Redesigning a Minibinder against a JAB Domain-Containing Protein

The target is a JAB domain-containing protein from Clostridium, and the sequence shown may be one domain of it. The binder is a minibinder of 72 residues. Every structure described here is modelled, and every statement about binding rests on computed interface scores, not on experiment.

Target sequence: MTYKYIKPFYVNFDKEILVAITLDSKNYVTSISIVSIGTINTLHTTPVEVFKTAIITNSISILLVHNHPSGDPTPSKTDIEETLRFVESGELLGIKLLDHIILGDNTFFSFKKNNII

Starting binder sequence: QLPPSIQLALAIFIKLLPFVAASDRPGPFIIHLRMRRDDDDDDDDGFEIEVEGADKEEAEEIVREIRAVLAQ

Modelled complex:
Amino acid sequence: MTYKYIKPFYVNFDKEILVAITLDSKNYVTSISIVSIGTINTLHTTPVEVFKTAIITNSISILLVHNHPSGDPTPSKTDIEETLRFVESGELLGIKLLDHIILGDNTFFSFKKNNII
Amino acid sequence: QLPPSIQLALAIFIKLLPFVAASDRPGPFIIHLRMRRDDDDDDDDGFEIEVEGADKEEAEEIVREIRAVLAQ
Repeated sequence: MTYKYIKPFYVNFDKEILVAITLDSKNYVTSISIVSIGTINTLHTTPVEVFKTAIITNSISILLVHNHPSGDPTPSKTDIEETLRFVESGELLGIKLLDHIILGDNTFFSFKKNNII
Repeated sequence: QLPPSIQLALAIFIKLLPFVAASDRPGPFIIHLRMRRDDDDDDDDGFEIEVEGADKEEAEEIVREIRAVLAQ
């Protein structure tokens, strides 16, 4: 990843937010949801909160994005465990988790690019 | 070089940050922006919006930002 793509990141945000982006079979966005807002290390949500708009909109896939206010996009153990649970929930529902992206300060971590999912 | 899905996620998330940062509401809230398509004179970029805990002015601002992202 090149540093230039992430240079304009907003870096003065002290909350973790989790965003779910749902897509149809043509890869058009069907919904955008802020599914959680918390403090550092408190990102906790259930598969229902993550997948409900995908079900309602008849979407076949979902992207998850959240930020680490520390600026370090490295996933915690909890981030990994929760993401794997969302993968399993998506497989059961037929709604694929395409990627989970963690944003840091001018950097990001992709679960898909790092072969965790 | 970024895959299209990562570019989309970044673009959307970055547009949402100022809205969330400006909000002083407690706890998590949900914003749903749904694409609506009609056969009449309404265009294809219409959004249905459902926001728990946000007022109408906040919702309209975020819709404008998201439309700009999706039009790219």

The binder meets the target with three elements: helix 1, strand 1 and part of helix 2. The site on the target is largely nonpolar. Its strands supply Ile17, Val19, Ile21, Ile32, Ile34, Leu63, Val65, Ile101 and Leu103, and its loops add Phe9, Tyr10 and Phe13. Polar and charged residues lie among and around these, including Lys15, Thr30, Ser31, Thr53, Thr57, Asp99 and Lys113.

In the starting design, helix 1 of the binder lays a row of nonpolar side chains over this surface. Binder Phe13 is the most heavily engaged, touching target Ile17, Val19, Val65, His66, Asn67 and Leu103. In strand 1, binder Phe29 rests on target Ile34 and binder Leu33 on target Ile32, which binder Ile66 of helix 2 also touches. Each variant below is compared with the incumbent, the best design found up to that point. The starting design is the first incumbent.

The first variant carries Ala9Lys in helix 1 and Ser23Asp in the loop that follows it. Against the target, it is predicted to perform far worse than the incumbent, which stays in place. In the incumbent, Ala9 lightly touches target Ile21, Val65 and Ile101, and Ser23 lies near target Lys15. The model finds no dependable placement for the variant, so no new contacts can be read. A likely contributor is the long, charged lysine facing a nonpolar patch, but the two mutations are not separated.

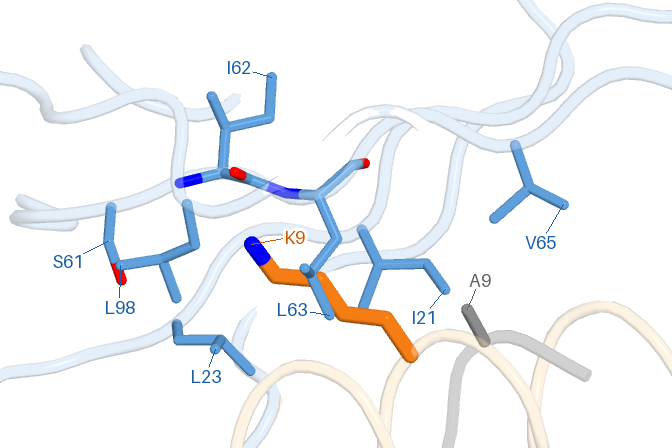
Close-up of Ala9Lys, with the old side chain gray, the new one orange and target residues including Ile21, Leu63 and Val65 blue; the variant is laid onto the earlier design's pose. These views use one predicted model apiece and draw its polar contacts as dashes; the text follows the consensus of the predictions, so the two can differ.

The next variant carries Ile14Arg, in helix 1. According to the prediction, this mutation makes the binder worse at holding the target, and the incumbent is kept. Ile14 rests on target Phe9, and Arg14 still does. The contact therefore survives while its character changes: a plausible reason for the loss is that a charged side chain suits an aromatic, nonpolar neighbor less well than isoleucine does.

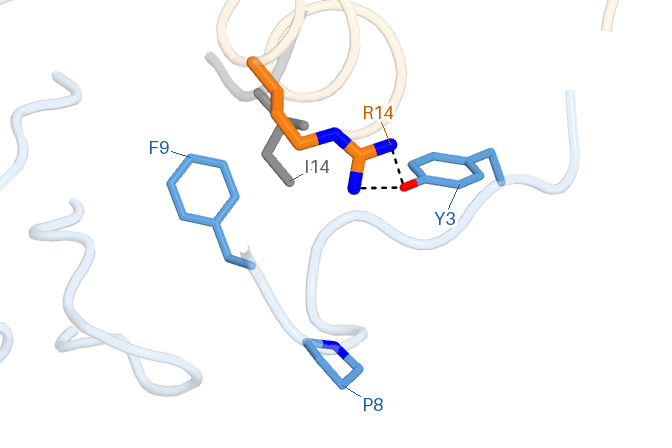
Close-up of Ile14Arg with target residues Tyr3, Pro8 and Phe9.

Phe13Trp in helix 1 and Ile66Ala in helix 2 are tried together. The predicted change in binding is a large decrease, so neither is carried forward. Phe13 is the binder's most connected side chain, and Ile66 touches target Ile32. No trustworthy pose emerges for the pair. Tryptophan is bulkier than phenylalanine and alanine smaller than isoleucine, so a poorer fit at either site could be responsible; this variant cannot say which.

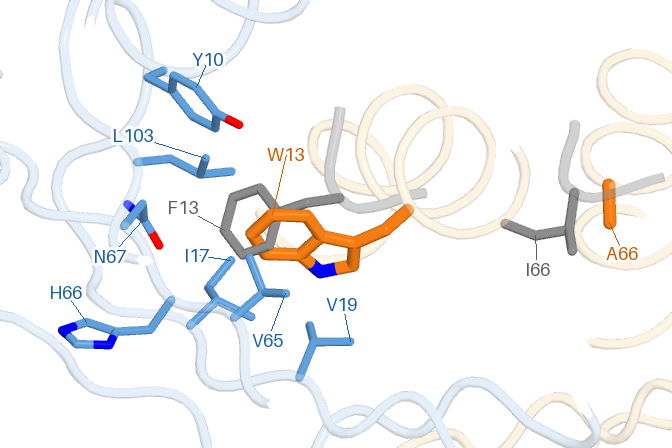
Close-up of Phe13Trp and Ile66Ala with target residues including Ile17, Val19, Val65 and Leu103.

Phe29Tyr changes strand 1 by a single hydroxyl group. The predicted interaction between the target and this variant is essentially unaffected, and the incumbent remains. Phe29 rests on target Ile34, whereas Tyr29 touches it only lightly. Elsewhere, binder Leu17 gains a contact with target Asn67. The weaker touch and the new one may offset each other, though that is only an inference.

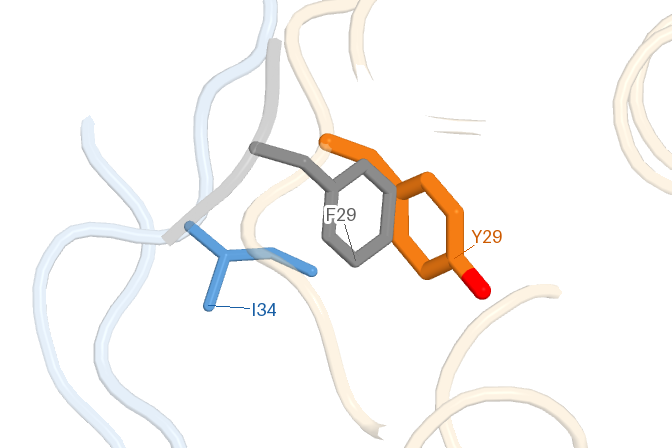
Close-up of Phe29Tyr with target residue Ile34; the old binder is laid onto the new pose.

Ile31Gln and Leu33Asn both fall in strand 1. For this pair, the predicted direction of binding is downward, and the incumbent is unchanged. Ile31 lightly touches target Ile32, and Leu33 rests firmly on the same residue. The variant has no reliable pose to compare. Both mutations put a polar amide where a nonpolar side chain had met isoleucine, which probably suits this spot poorly, although their separate effects are unknown.

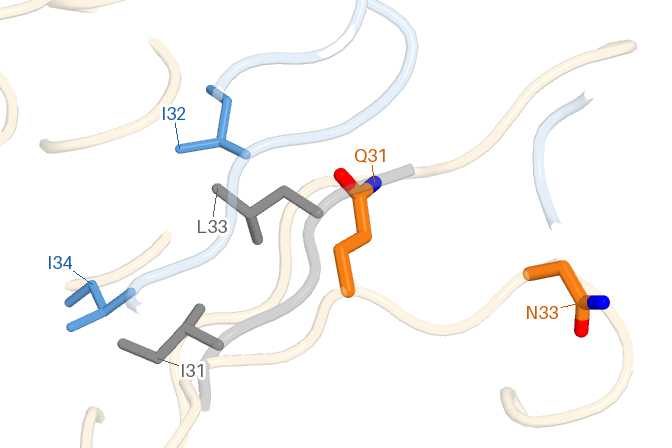
Close-up of Ile31Gln and Leu33Asn with target residues Ile32 and Ile34; the variant is laid onto the earlier design's pose.

Gln1Ser, in the loop at the start of the chain, is combined with Ile6Asp near the start of helix 1. Against the target, this variant is predicted to perform better than the incumbent, and it becomes the new one. Gln1 had only grazed target Tyr5; the backbone of Ser1 now hydrogen-bonds to target Lys113. Ile6 had rested on target Ile101, Phe108 and Lys113, while Asp6 touches Asp99 and Ile101. Asp6 and target Asp99 carry like charges, which should count against the mutation, so the contacts do not fully explain the gain. Nor do they show how it divides between the two changes.

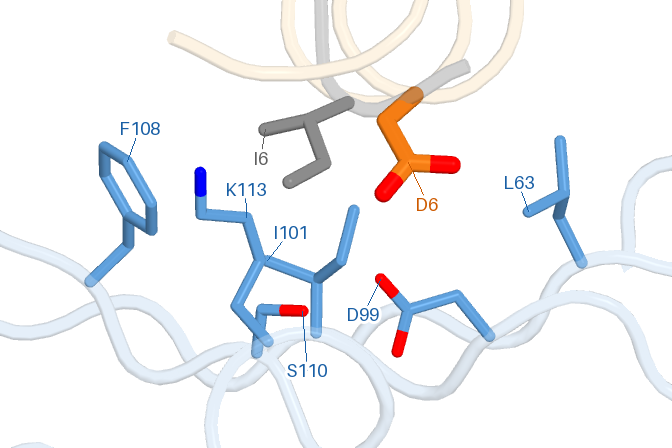
Close-up of Ile6Asp with target residues including Asp99, Ile101, Phe108 and Lys113.

Phe29Tyr returns, now on the incumbent that contains Ser1 and Asp6. According to the prediction, it makes the binder far worse at holding the target, and Phe29 is retained. The residue touches target Ile34 lightly both before and after. Other contacts rearrange: Asp6 leaves target Asp99 for Leu63, Ala9 exchanges Leu63 for Ile21, and Ile12 loses Ile21. These shifts do not account for so large a drop. The same mutation was neutral on the starting design, so its effect appears to depend on the rest of the binder.

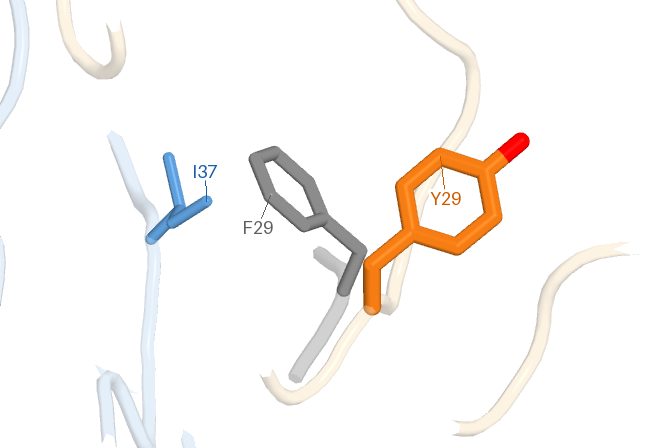
Close-up of Phe29Tyr, in the binder containing Ser1 and Asp6, with target residue Ile37.

Ile30Trp and Ile31Phe place two aromatic side chains side by side in strand 1. The predicted change in binding is negligible, and the incumbent stays. Ile30 lightly touches target Ile34 and Lys52; Trp30 keeps only the first of these. Ile31 and Phe31 both lightly touch target Ile32 and Ser33. The added size brings little new contact, which fits the flat outcome.

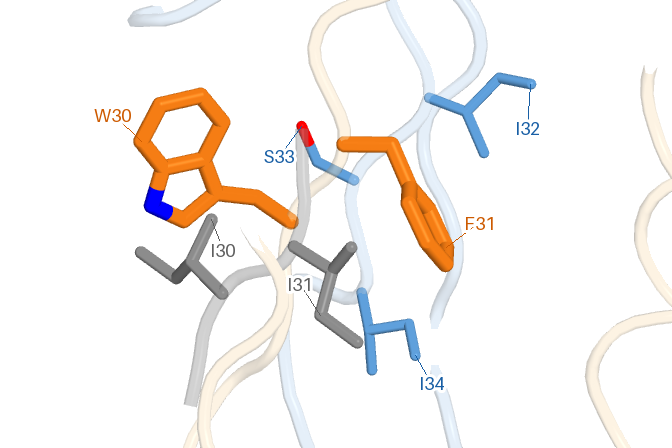
Close-up of Ile30Trp and Ile31Phe with target residues Ile32, Ser33 and Ile34; the old binder is laid onto the new pose.

Leu17Gly and Val20Ile both change helix 1. The predicted interaction with the target suffers, and neither mutation is kept. Leu17 rests on target Phe9, Phe13 and Ile17; Gly17 only grazes the last two. Val20 rests on target Ile17 and Ile37, and Ile20 adds Ile34. The binder also shifts in its pose, with contacts lost by Asp6, Ala9 and Leu10. Glycine has no side chain to fill the space leucine occupied, a probable cost that the larger residue at position 20 does not visibly repay.

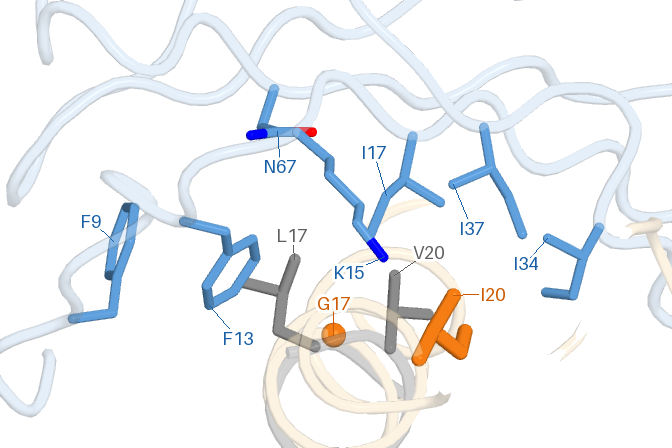
Close-up of Leu17Gly and Val20Ile with target residues including Phe9, Phe13, Ile17 and Ile37.

Ile30Leu in strand 1 is paired with Ile66Val in helix 2. For this variant, the predicted direction of binding is sharply downward, and the incumbent holds. Ile30 makes light contact with target Ile34 and Lys52, and Ile66 rests on target Ile32. The model gives no dependable pose for the variant. All the side chains involved are nonpolar and similar in size, so simple chemistry does not explain the scale of the loss.

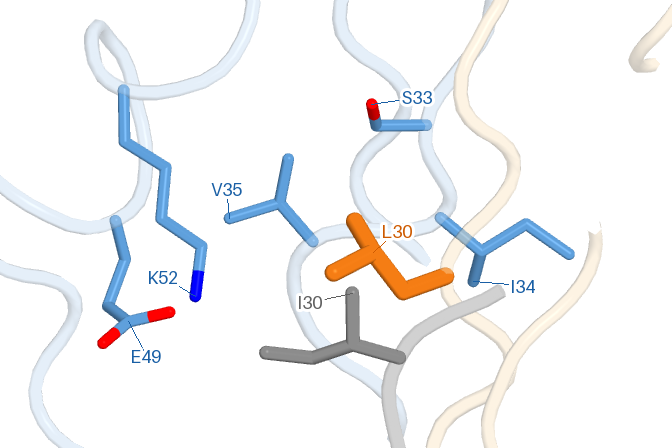
Close-up of Ile30Leu with target residues including Ser33, Ile34 and Lys52; the variant is laid onto the earlier design's pose.

Phe13Trp appears again, this time with Pro28Phe in the loop before strand 1. Against the target, the variant is predicted to perform far worse than the incumbent, which is retained. Phe13 still holds its wide set of target contacts, from Ile17 to Leu103, while Pro28 lightly touches target Ile37. Once more no reliable pose is found. Both mutations add bulk, which may not fit, but tryptophan at position 13 has now been seen only alongside other changes.

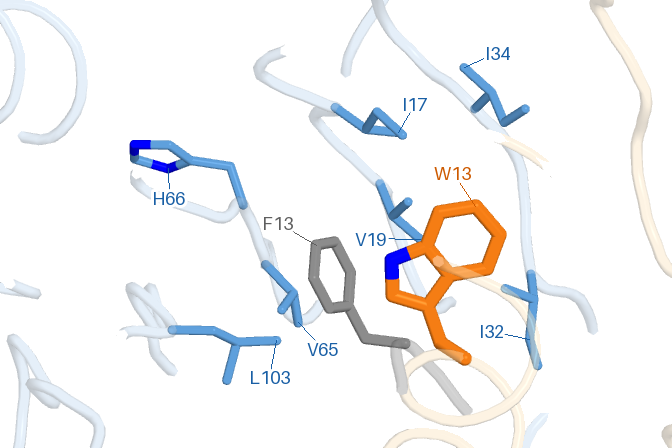
Close-up of Phe13Trp with target residues including Ile17, Val19, Val65 and Leu103.

Ile14Leu revisits the helix 1 position that faces target Phe9. According to the prediction, it makes the binder no better or worse at holding the target, so Ile14 remains. Isoleucine touches target Ile6 and Phe9; leucine keeps Phe9. Binder Leu17 also loses its contact with Phe9. Leucine and isoleucine are both nonpolar and nearly equal in size, which probably explains why the exchange is tolerated where arginine was not.

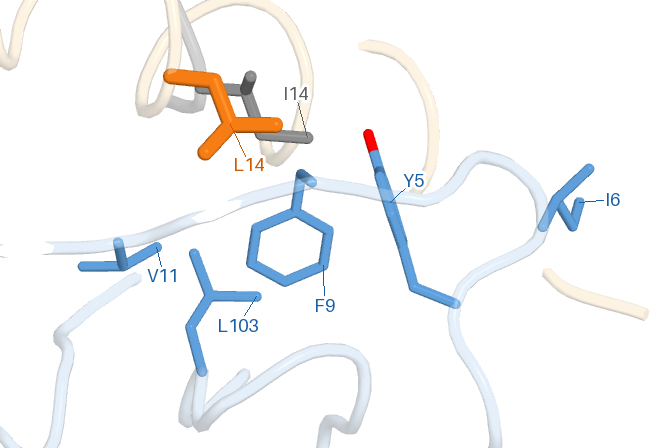
Close-up of Ile14Leu with target residues including Ile6, Phe9 and Leu103.

Leu10Gln changes a helix 1 residue that rests on target Ile101. The predicted change in binding is a decrease, and Leu10 is kept. Gln10 contacts target Tyr5 and Leu103 instead. Asp6 gains a salt bridge with target Lys113, yet the prediction still falls, and binder Leu2 loses target Phe108. The likely reason is that a polar amide is a poor substitute for leucine against this nonpolar surface.

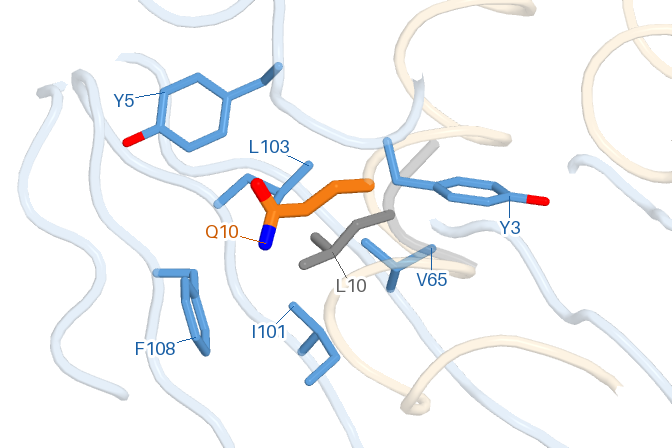
Close-up of Leu10Gln with target residues including Tyr5, Ile101, Leu103 and Phe108.

Ala21Glu, near the end of helix 1, is combined with Arg37Pro, in the loop after strand 1. The predicted interaction with the target suffers, and the incumbent stands. Position 21 touches target Phe13 with either residue. Arg37 forms a salt bridge with target Asp24 and rests on Tyr28, although it also lies near the like-charged Lys26; Pro37 has no lasting contact with the target. Loss of the salt bridge is a reasonable explanation, but a contribution from Glu21 cannot be excluded.

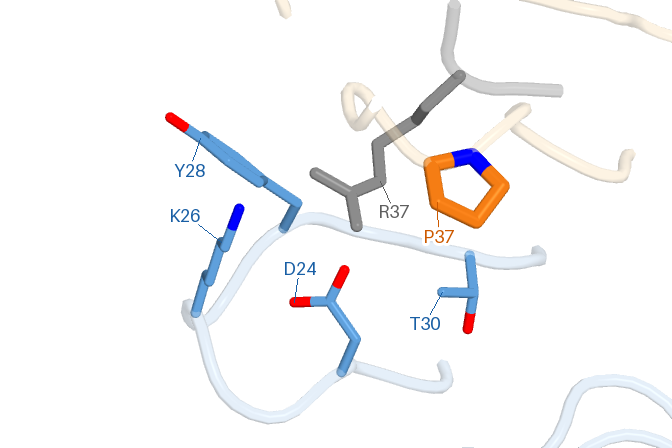
Close-up of Arg37Pro with target residues Asp24, Lys26, Tyr28 and Thr30.

Met35Arg lies in strand 1. For this mutation, the predicted direction of binding is upward, and the variant becomes the incumbent. Met35 had only grazed target Val29, whereas Arg35 rests on Tyr28. In addition, the backbone of Ile31 now hydrogen-bonds to the backbone of target Ile32, and Pro28 gains target Ile34. Some contacts are lost, including that of Leu16 with Val19. The longer arginine probably helps by reaching the tyrosine.

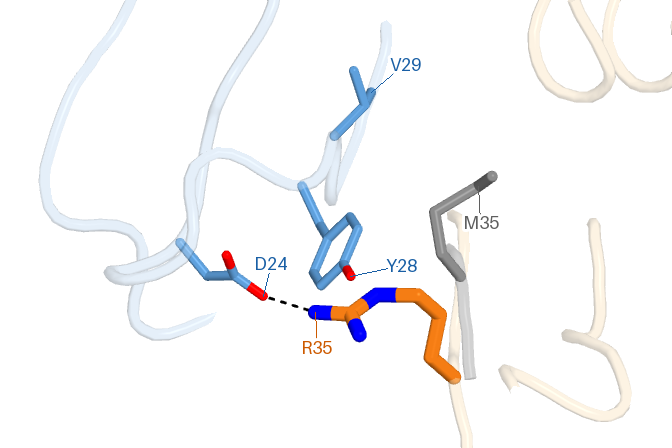
Close-up of Met35Arg with target residues Asp24, Tyr28 and Val29; the old binder is laid onto the new pose.

His32Phe, also in strand 1, is tested on the binder that now has Arg35. Against the target, it is predicted to perform better than the incumbent, and it takes that place. His32 lightly touches target Thr30, Ser31 and Thr57. Phe32 rests more fully on Ser31, Thr53 and Thr57. The larger, less polar aromatic ring probably gains by covering more of this surface, including the threonines' methyl groups.

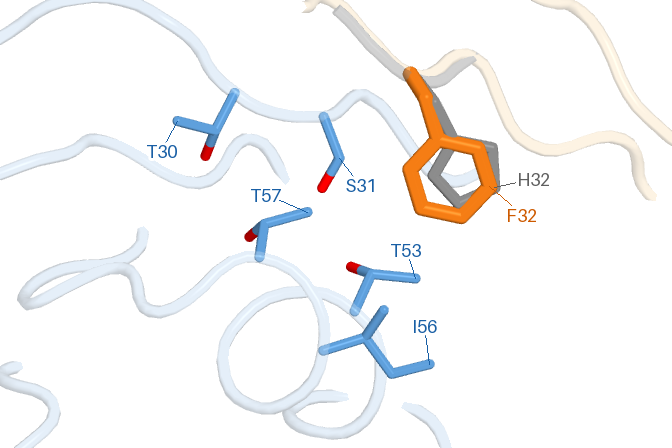
Close-up of His32Phe with target residues Thr30, Ser31, Thr53, Ile56 and Thr57.

Leu17Ile in helix 1 is joined with Gly27Arg in the loop before strand 1. According to the prediction, the pair makes the binder better at holding the target, and both mutations are carried forward. Leu17 had lightly touched target Tyr10, Phe13 and Ile17; Ile17 of the binder rests more firmly on Tyr10 and Phe13. Gly27 had no lasting contact, and Arg27 grazes target Ile37. Leu16 regains target Val19, and Pro26 gains Ile37. The firmer nonpolar contact at position 17 may contribute, but the two effects are not isolated.

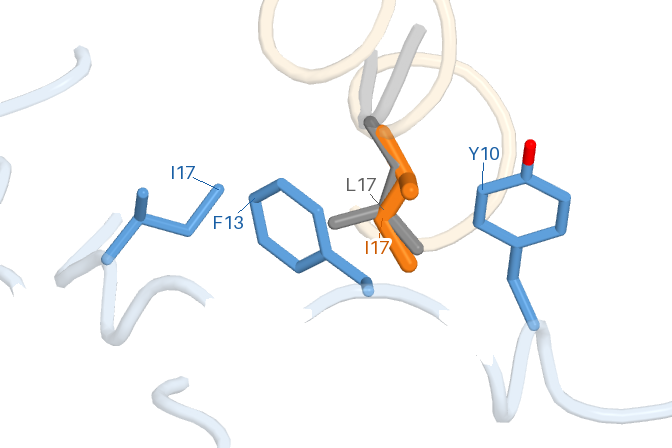
Close-up of Leu17Ile with target residues Tyr10, Phe13 and Ile17.

This variant is the overall best. It differs from the starting design by Gln1Ser, Ile6Asp, Leu17Ile, Gly27Arg, His32Phe and Met35Arg. It is predicted to bind far better than the start, with a confidently modelled interface.

Final binder sequence: SLPPSDQLALAIFIKLIPFVAASDRPRPFIIFLRRRRDDDDDDDDGFEIEVEGADKEEAEEIVREIRAVLAQ

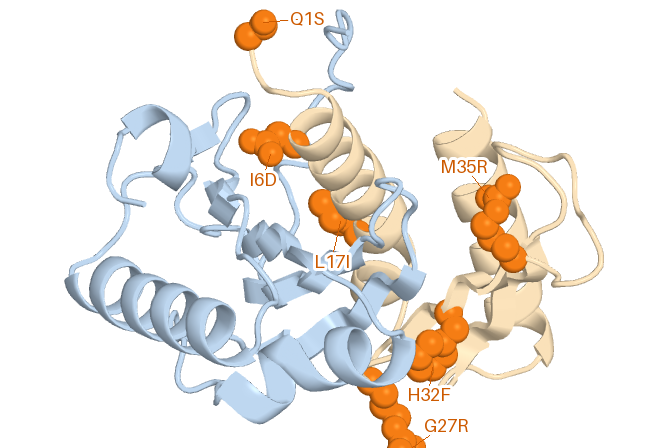
The whole final complex, with the target pale blue, the binder pale orange and the side chains that differ from the start shown as orange spheres.

Taken together, the predictions favor a binder that covers the target's nonpolar surface with a well-fitted helix and lays a strand along target residues Tyr28 to Ile34. On the helix, position 10 wants a nonpolar side chain, since glutamine is predicted to weaken binding. Position 14 accepts isoleucine or leucine against target Phe9 but not arginine. Position 17 favors a nonpolar side chain over glycine, with isoleucine promising, though both changes there came with partners. Phenylalanine at position 13 is best left alone: tryptophan accompanied a large predicted loss twice, each time with another mutation.

On the strand, phenylalanine at position 32 and arginine at position 35 have the clearest support, because each was tested alone. Phenylalanine is also the safer choice at position 29, where tyrosine was neutral in one binder and costly in another. Positions 31 and 33 seem to want nonpolar side chains, as the paired amides did poorly. Isoleucine at position 66 merits caution, since both of its replacements came with large predicted losses, though never alone.

Charge needs careful placement. Aspartate at position 6 belongs to a favorable pair despite its closeness to target Asp99, and Arg37 is worth keeping for its salt bridge with target Asp24. Lysine at position 9, facing nonpolar residues, is best avoided, although its separate effect was not tested.